Target: ester cyclase, from Pseudomonadota: MQANQHIIDQNRNTVERFLTGTHSKCIDDVDVIDDTVAPDINCHGFPGEPIVDHESYKGFFRSFRRRFSDMDWTVHALIADEQFVSARWEIQATFSSDFAGVKADGRRITFDGMVLYRMEDGLIAETWLHMNEMRLLREIGAIPAMAA

Parent sequence, an antibody Fv with heavy chain H: and light chain L:, each numbered sequentially from its first residue: VH: EVQLQESGPSLVKPSQTLSLTCSVTGDSITSKYWSWIRKFPGNKLEYMGYITKRGPTSYHPSLKSRISITRDTSKNQHYLQLSSVTTEDTATYYCANRQGLYWGEGTLVTVSA VL: DIVLTQSPATLSVTPGDSVSLSCRASQSVDKMIHWYQQKSHESPRLLIKYANSLESGIPSRFSGSGSGTDFTLSINSVETEDFGMYFCQQSYSLPHTFGGGTKLEIK

Predicted starting complex, target first:
């Protein structure tokens, strides 16, 4: 029972540190990936080029943070066990680079999602991202908002 | 009981490649992540890098151009290669699991002309 | 690189004394400090992970504390088998550096 709590705490701490570093306002914090992610990371649910190593994962976050800058990152729930960590998250950010056929206009937008991480040896080894894409597209104006 | 033992030449000439073997008993090398650490004269320890249970590696940034950690799952061994050595690479070399719970006995490698 | 400064370099004590060994980081490493013991002609032995988590099989006279930049390994009532080198290591940022060590020796 309590013998496994050390592993769960390690997994939670790894993911918390990863999420804080990759969603901070400071672009150099993506180097946290070197310390939190297995070198053969396997990512699911991410658009664009496959994420298969530390450098491709850092590249994704650098692009993501350029597109959605000045980020306010919130974790509403974080659940961990010996094998997995999951987070329900929300982002407030400035729409700063063109996306989905929409010209960036610098307005503040809000979107959310969930992510599941499979852990190995206290490192993130595999990721499933499920972003609320409909909310994002409405926020940037790529699809119409519902009439009030 | 997991046991680790380093082996390889104790003397290497400058500019050559240092090559060491870590033999693991009591566990499969595909069950854990494995590391190499070295201890310089004067008791300075340096973490060199690790290999995952699937084979991919992560290395100390200052060593990445000269280090290679590999494995042979049929022999249950993993290996350290460090190229272009200088006298500054003289150290006792240890293999360990990445979490640091199991360590080999260490092997002194001297780099001299 | 994160520098870990251990003090004192040498600590001479009599069995039964209680001691504290210091590890100071050049920047915050949260709680990601680990303590190792190394006796002459032996490999390092993990004592404590994450500043204060005692490893299984390590005597309860060992304890750790600290967060951020200042960390302490405490030995309550030193025994003869405790003499040797003690190292701290940070796993917060690559390269994962070690302190220079504290030698605990018999007075």
């Amino acid at each position: 029972m309590q013998a496994n709590q050390h592993i769960i705490d390690q997994n939670r701490n790894t993911v918390e540190r990863f999420l804080t570093g990759t969603h901070s306002k400071c672009i150099d914090d993506v180097d946290v990936i070197d310390d939190t992610v297995a070198p053969d990371i396997n990512c699911h649910g991410f658009p664009g080029e496959p994420i298969v190593d530390h450098e491709s994962y850092k590249g994704f976050f650098r692009s993501f943070r350029r597109r959605f800058s000045d980020m306010d990152w919130t974790v509403h729930a974080l659940i961990a066990d010996e094998q997995f960590v999951s987070a329900r998250w929300e982002i407030q950010a400035t729409f700063s680079s063109d996306f989905a056929g929409v010209k960036a206009d610098g307005r503040r937008i809000t979107f959310d999602g969930m992510v599941l991480y499979r852990m190995e040896d206290g490192l993130i080894a595999e990721t499933w991202l499920h972003m609320n894409e409909m909310r994002l597209l409405r926020e940037i104006g790529a699809i119409p908002a519902m009439a009030a | 009981e997991v046991q680790l033992q380093e082996s390889g030449p104790s003397l290497v000439k400058p500019s050559q490649t240092l090559s060491l073997t870590c033999s693991v008993t009591g566990d499969s090398i595909t069950s854990k992540y494995w590391s190499w650490i070295r201890k310089f004269p004067g008791n300075k320890l340096e973490y060199m890098g690790y290999i995952t249970k699937r084979g991919p590696t992560s290395y100390h940034p200052s060593l990445k151009s000269r280090i290679s950690i590999t494995r042979d799952t049929s022999k249950n061994q993993h290996y350290l290669q460090l190229s272009s050595v200088t006298t500054e690479d003289t150290a006792t070399y240890y293999c360990a699991n990445r979490q640091g719970l199991y360590w080999g006995e260490g092997t002194l490698v001297t780099v001299s002309a | 690189d994160i520098v870990l400064t251990q003090s004192p370099a040498t600590l001479s004590v009599t069995p039964g004394d209680s001691v504290s060994l210091s590890c100071r980081a050049s920047q915050s490493v949260d709680k990601m400090i680990h303590w190792y013991q190394q006796k002459s002609h032996e490999s390092p032995r993990l004592l404590i992970k994450y500043a204060n988590s005692l490893e299984s099989g390590i005597p309860s006279r060992f304890s750790g504390s600290g967060s951020g930049t200042d960390f302490t390994l405490s030995i309550n009532s030193v025994e003869t088998e405790d003499f040797g080198m003690y190292f701290c290591q940070q796993s917060y940022s690559l390269p994962h550096t070690f302190g220079g060590g504290t030698k605990l020796e018999i007075k």

Every structure and outcome here is computed, not measured, so experiments could tell a different story.

Trial 1: L:Ser91Asn

What happens when L:Ser91, in CDR-L3, becomes asparagine, a somewhat larger polar residue?

Prediction: the change is harmless, with computed binding about level, and the parent sequence stays as it is. L:Ser91 only grazes target Arg17, and L:Asn91 does the same. One small polar side chain replaces another at a spot that carries little of the contact, which probably explains the flat result.

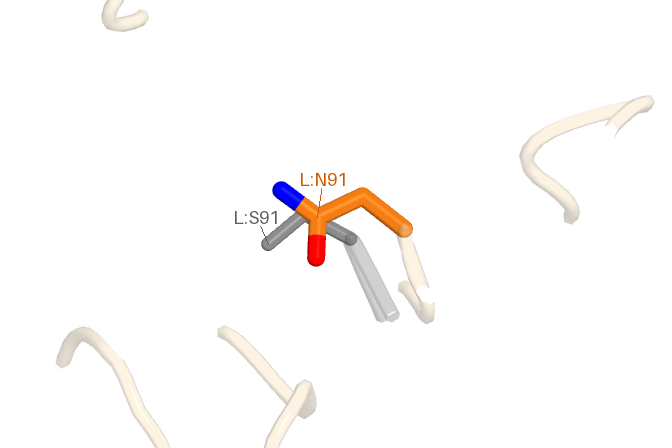
L:Ser91Asn, with the old side chain in gray and the new one in orange; no target residue lies close enough to be drawn. The close-ups each come from a single predicted structure, whose polar contacts are dashed; only those that persist from model to model count as bonds in the text.

Trial 2: H:Ser58Tyr + L:Ser53Lys

Can a large aromatic at H:58, in CDR-H2, combined with a long, positively charged side chain at L:53, in CDR-L2, improve on two serines?

Prediction: the modelled interface deteriorates, and the parent sequence is kept. H:Ser58 has a slight contact with target Pro39, while H:Tyr58 holds no lasting contact with the target. On the light chain, L:Lys53 brushes target His6 much as L:Ser53 does. The added bulk and charge seem to find no real partner, but these small differences don't fully explain the drop, nor do they show which change is responsible.

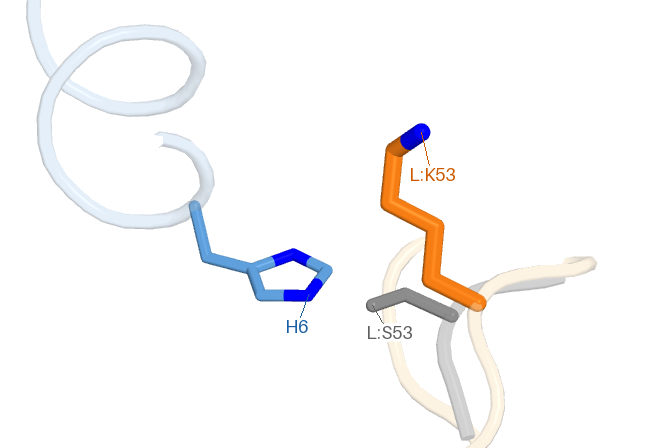
L:Ser53Lys beside target His6.

Trial 3: H:Pro56Asp + L:Leu94Asp

What if both H:Pro56, in CDR-H2, and L:Leu94, in CDR-L3, become aspartate?

Prediction: the pair is very harmful. Computed binding goes down by a large margin, the model can no longer place the complex reliably, and the parent sequence is unchanged. In the parent, H:Pro56 rests against target Asp40. L:Leu94 lies against target Asp34, and its backbone hydrogen-bonds to target Asp35. Each change therefore puts a negative charge where the target is already negative, and repulsion is the likely reason. The two changes come together, so their shares can't be separated.

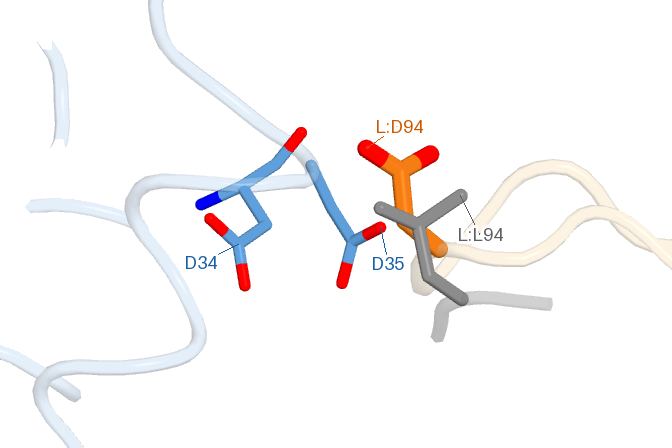
L:Leu94Asp near target Asp34 and Asp35, with the variant laid onto the parent's pose.

Trial 4: H:Ser58Trp + L:Met32Phe

H:58 changes again, this time to tryptophan, while L:Met32, in CDR-L1, becomes phenylalanine. Do two aromatics suit these places?

Prediction: the modelled interaction gets stronger, and both changes are carried into a new parent sequence. H:Trp58 loses the slight contact that H:Ser58 has with target Pro39 and settles on nothing else. L:Met32 sits against target Arg17, whereas L:Phe32 lies against target Gln10 and Asn13. Nearby, L:Asp30 gains a hydrogen bond to target Asn13, and the side chain of L:Tyr92 gains one to target Arg17. There are losses too: H:Gln99 gives up its hydrogen bond to target Gln10, and L:Leu94 its contact with target Asp34. The broad aromatic ring at L:32 may help, since the visible gains cluster around it, but the variant doesn't isolate it from H:Trp58.

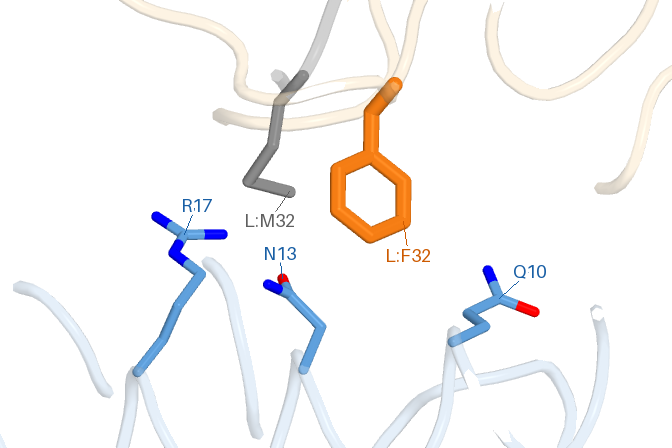
L:Met32Phe with target Gln10, Asn13 and Arg17.

Trial 5: H:Pro56Gly

H:Pro56, in CDR-H2, now becomes glycine, which has no side chain. Is that a loss or a gain?

Prediction: the change is helpful; computed binding goes up, and H:Gly56 joins the parent sequence. H:Pro56 touches target Asp40 with its ring, while H:Gly56 makes a backbone hydrogen bond to the same residue. Its neighbor H:Thr52 also reaches Asp40, with a hydrogen bond and direct contact, and H:Tyr33 adds a contact with target Ala38. In exchange, H:Gln99 loses its hydrogen bonds and contact with target Asp121. The likely reason is size: with no side chain in the way, the loop can probably sit closer to Asp40.

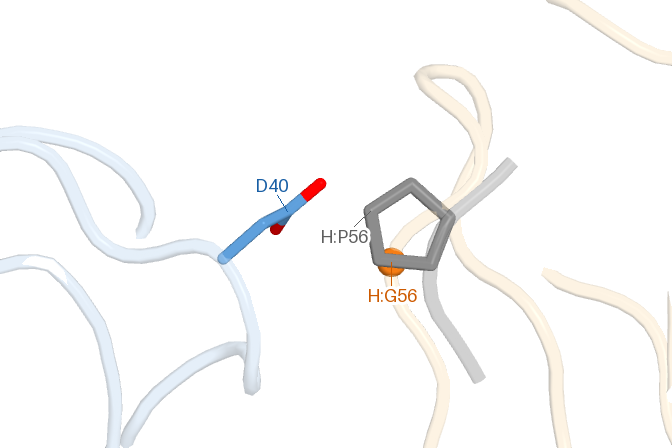
H:Pro56Gly beside target Asp40.

Trial 6: H:Gln99Phe + L:Pro95Arg

Two CDR-H3 and CDR-L3 positions change at once: H:Gln99 to phenylalanine and L:Pro95 to arginine. Does the pair pay off?

Prediction: the combination is harmful, and the parent sequence stands. Yet new contacts do appear. H:Gln99 only skims target Gln10, while H:Phe99 lies against target Asp121. L:Pro95 touches nothing, while L:Arg95 forms a salt bridge with target Asp35. L:Lys31 also pairs with target Asp9 and hydrogen-bonds to target His6. Meanwhile H:Tyr33 loses target Ala38 and Leu123, and H:Tyr50 loses Leu123. The new charge pairs may not make up for the lost contacts between aromatic and nonpolar side chains.

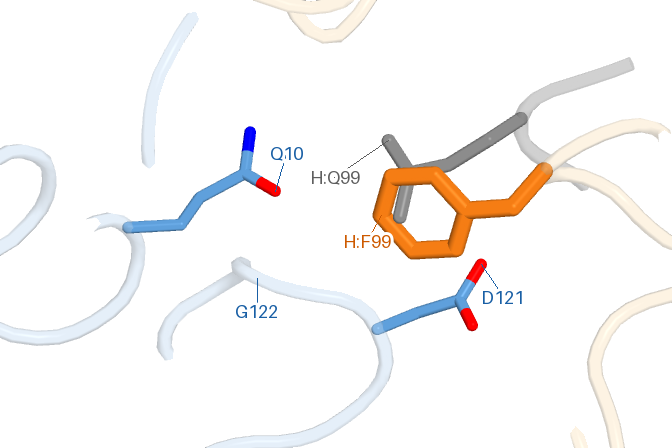
H:Gln99Phe near target Gln10, Asp121 and Gly122, with the old binder laid onto the new pose.

Trial 7: L:Pro95Arg

How does the arginine at L:95 do without the change at H:99?

Prediction: alone, it still weakens the modelled interaction, so the parent sequence remains. L:Arg95 has no steady partner on the target here, just like L:Pro95, and the salt bridge to target Asp35 seen in the previous variant is absent. H:Trp58 now meets target Pro39, and H:Gln99 regains contact with target Asp121 and a hydrogen bond to its backbone. Three other hydrogen bonds disappear: H:Gly56 to target Asp40, L:Asp30 to target Asn13, and the side chain of L:Tyr92 to target Arg17. A charged side chain that finds no partner probably offers little in return for them.

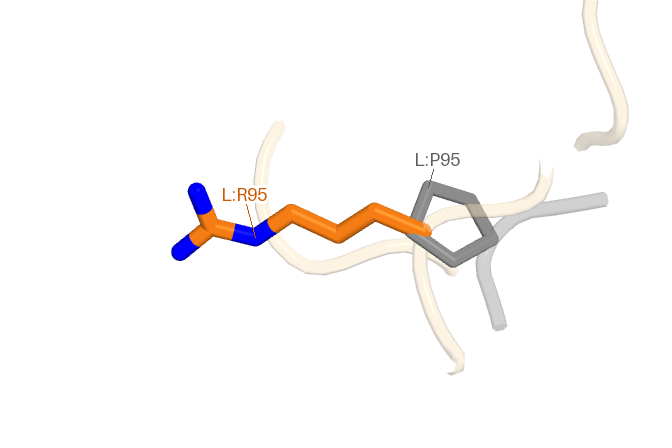
L:Pro95Arg, with no target residue close enough to be drawn.

Trial 8: H:Arg54Tyr + H:Gly55Ser

In CDR-H2, H:Arg54 becomes tyrosine and its neighbor H:Gly55 becomes serine. Can a neutral aromatic take over from a positive charge?

Prediction: the modelled interface deteriorates sharply, and neither change is kept. H:Arg54 forms salt bridges with target Asp40 and Glu120, although target Arg118, which carries the same charge, is close by. H:Tyr54 keeps only a hydrogen bond to Glu120. H:Ser55 grazes Asp40 just as H:Gly55 does. H:Gln99 and L:Tyr50 pick up hydrogen bonds to target Asp121 and Gln10, but the result is still poor. The loss of positive charge between two acidic residues is the likely cause, though H:Gly55Ser can't be cleared.

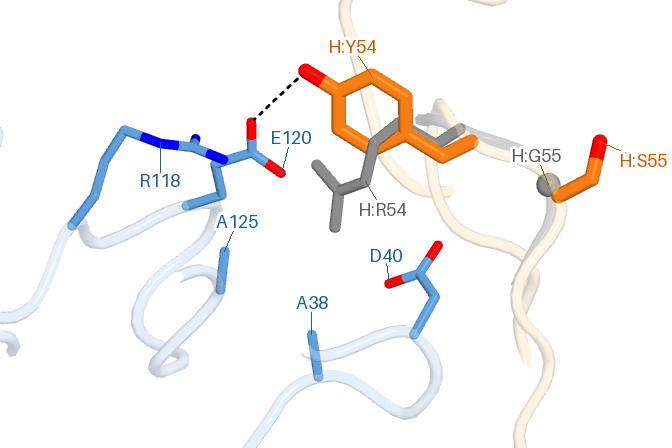
H:Arg54Tyr + H:Gly55Ser with target Ala38, Asp40, Arg118, Glu120 and Ala125.

Trial 9: H:Lys53Arg

H:Lys53, also in CDR-H2, becomes arginine. Does it matter which positively charged residue sits here?

Prediction: hardly at all. The change is harmless, computed binding stays about where it was, and the parent sequence keeps its lysine. Both H:Lys53 and H:Arg53 touch target Glu120 and form a salt bridge with it. Keeping the charge appears to keep the interaction.

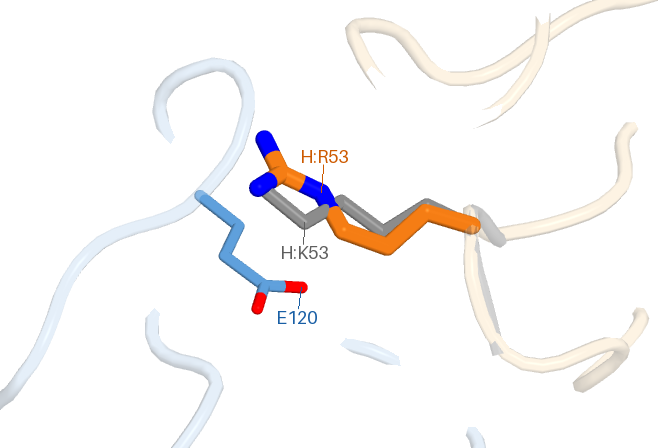
H:Lys53Arg beside target Glu120.

Trial 10: H:Tyr33Asp

What follows when H:Tyr33, in CDR-H1, becomes aspartate?

Prediction: computed binding goes down by a large margin, and the tyrosine stays. H:Tyr33 touches target Ala38, Glu120, Asp121 and Leu123, and hydrogen-bonds to Glu120. H:Asp33 loses all of this and sits near Asp121, which has the same charge. New hydrogen bonds from H:Gln99 to Asp121 and from L:Tyr50 to target Gln10 don't rescue the variant. Losing a large aromatic and adding a negative charge beside acidic residues would both be expected to hurt.

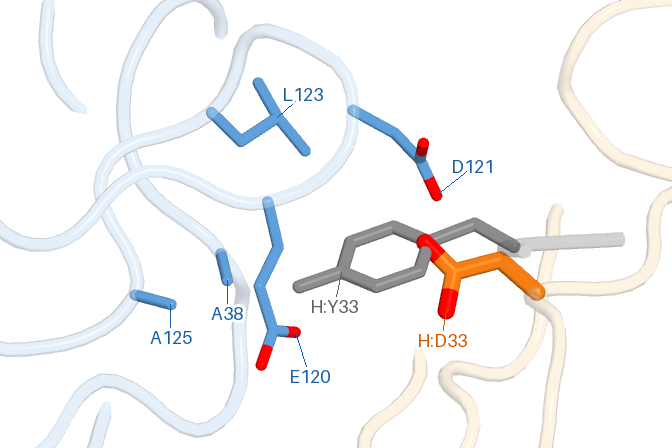
H:Tyr33Asp with target Ala38, Glu120, Asp121, Leu123 and Ala125.

Trial 11: H:Arg98Val + L:Phe32Tyr

H:Arg98, in CDR-H3, becomes valine, and L:Phe32 gains a hydroxyl group as tyrosine. How does the pair fare?

Prediction: it is very harmful, and the parent sequence is retained. H:Arg98 forms a salt bridge with target Asp121, hydrogen-bonds to that residue's backbone and touches target Leu123; H:Val98 keeps none of these. L:Phe32 lies against target Asn13, while L:Tyr32 only skims Asn13 and Thr14. The light chain also loses the hydrogen bonds from L:Asp30 to Asn13 and from the side chain of L:Tyr92 to target Arg17. Valine has no charge to offer Asp121, which probably accounts for much of the fall, but this variant alone can't settle it.

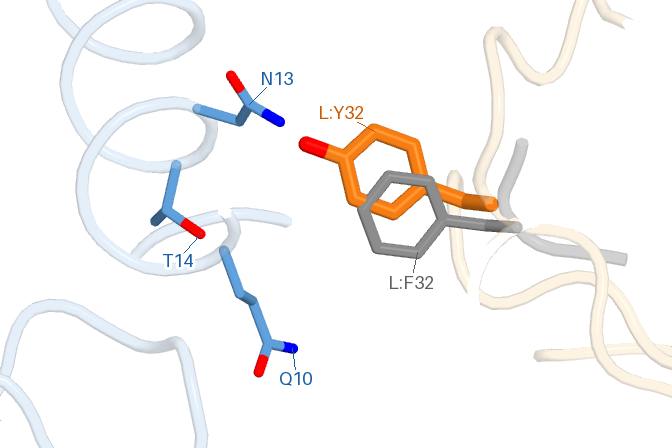
L:Phe32Tyr with target Gln10, Asn13 and Thr14.

Trial 12: H:Tyr50Trp + H:Gly56Tyr

Within CDR-H2, H:Tyr50 becomes tryptophan and H:Gly56 becomes tyrosine. Is there room for more aromatic bulk?

Prediction: the modelled interaction gets much weaker, and the parent sequence is unchanged. H:Trp50 still touches target Pro39 and Leu123, as H:Tyr50 does. H:Tyr56 lies against target Asp40 but lacks the backbone hydrogen bond of H:Gly56. H:Tyr33 also loses target Ala38, and the side chain of L:Tyr92 its hydrogen bond to target Arg17. Bulk at H:56 is the likelier problem, given the contacts kept at H:50, but the two changes are not tested apart.

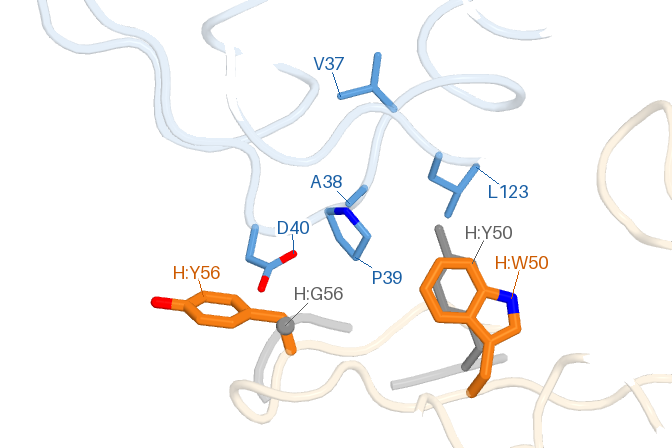
H:Tyr50Trp + H:Gly56Tyr with target Val37, Ala38, Pro39, Asp40 and Leu123.

Trial 13: H:Gly55Arg + L:Phe32Tyr

L:Phe32Tyr returns, now with arginine at H:55 in CDR-H2. What does this pairing do?

Prediction: the pair is harmless overall, and the parent sequence carries on without it. H:Arg55 grazes target Asp40 no more firmly than H:Gly55 does. L:Tyr32 has a lighter contact with target Asn13 than L:Phe32, and L:Asp30 loses its hydrogen bond there. Since L:Phe32Tyr is tolerated in this pair, H:Arg98Val looks the likelier culprit in Trial 11, unless H:Arg55 is hiding a cost here.

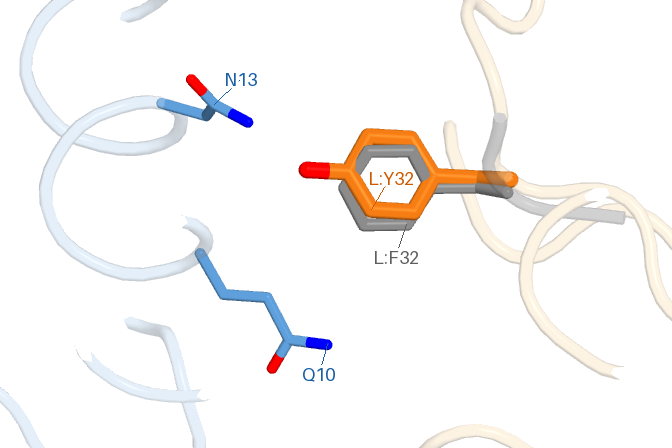
L:Phe32Tyr near target Gln10 and Asn13.

Trial 14: H:Gln99Phe

Finally, H:Gln99Phe is tried without any change at L:95. Does the phenylalanine do better alone?

Prediction: no, the modelled interface deteriorates, and glutamine stays. H:Gln99 only skims target Gln10, while H:Phe99 lies against both Gln10 and Asp121. More contact doesn't bring better computed binding here, perhaps because a nonpolar ring is a poor match for two polar neighbors.

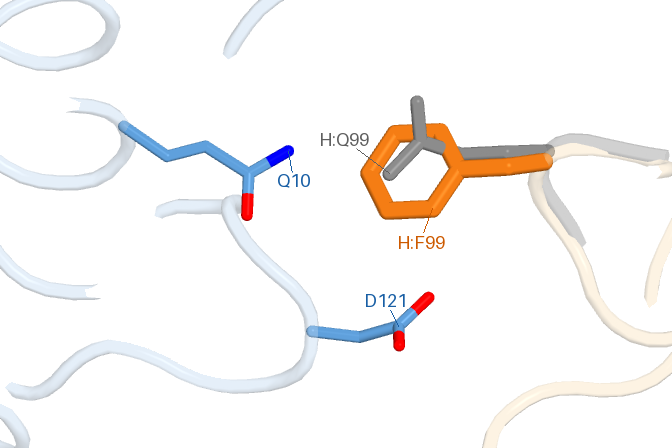
H:Gln99Phe with target Gln10 and Asp121.

The best design

The best design overall is the parent sequence as it stands after Trial 5, with H:Ser58Trp, L:Met32Phe and H:Pro56Gly. Its computed binding is far better than that of the starting sequence.

Final sequence: VH: EVQLQESGPSLVKPSQTLSLTCSVTGDSITSKYWSWIRKFPGNKLEYMGYITKRGGTWYHPSLKSRISITRDTSKNQHYLQLSSVTTEDTATYYCANRQGLYWGEGTLVTVSA VL: DIVLTQSPATLSVTPGDSVSLSCRASQSVDKFIHWYQQKSHESPRLLIKYANSLESGIPSRFSGSGSGTDFTLSINSVETEDFGMYFCQQSYSLPHTFGGGTKLEIK

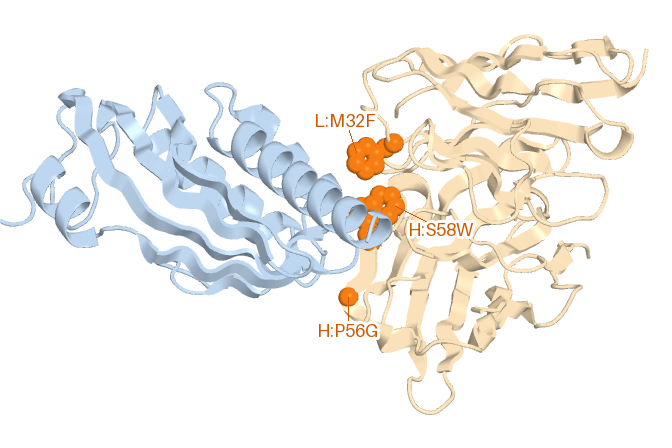
The whole final complex, with the target in pale blue, the binder in pale orange, and the side chains that differ from the start as orange spheres.

What this target wants from a binder

The predictions favor positive charge facing the target's acidic patch. H:Arg54 serves Asp40 and Glu120, H:Arg98 serves Asp121, and H:53 works with either lysine or arginine against Glu120. Variants that lose the charge at H:54 or H:98 fall far, though each includes a second change. Positive charge isn't welcome everywhere, however: arginine at L:95 is harmful even alone.

H:33 wants its large aromatic tyrosine, which reaches Ala38 and Leu123 as well as the acidic residues. H:Tyr50 contacts Pro39 and Leu123, but its replacement is never tested alone. H:56 favors glycine, close to Asp40; aspartate and tyrosine there both belong to pairs that do badly. L:32 appears to suit an aromatic residue near Asn13, though the gain with phenylalanine is shared with H:Trp58, whose own value remains unclear. H:99 is better left as glutamine than made phenylalanine.

Above all, the predictions advise against new aspartates facing Asp34, Asp35, Asp40 or Asp121, since both variants that add them fall far. They also advise against judging a change by its new contacts alone.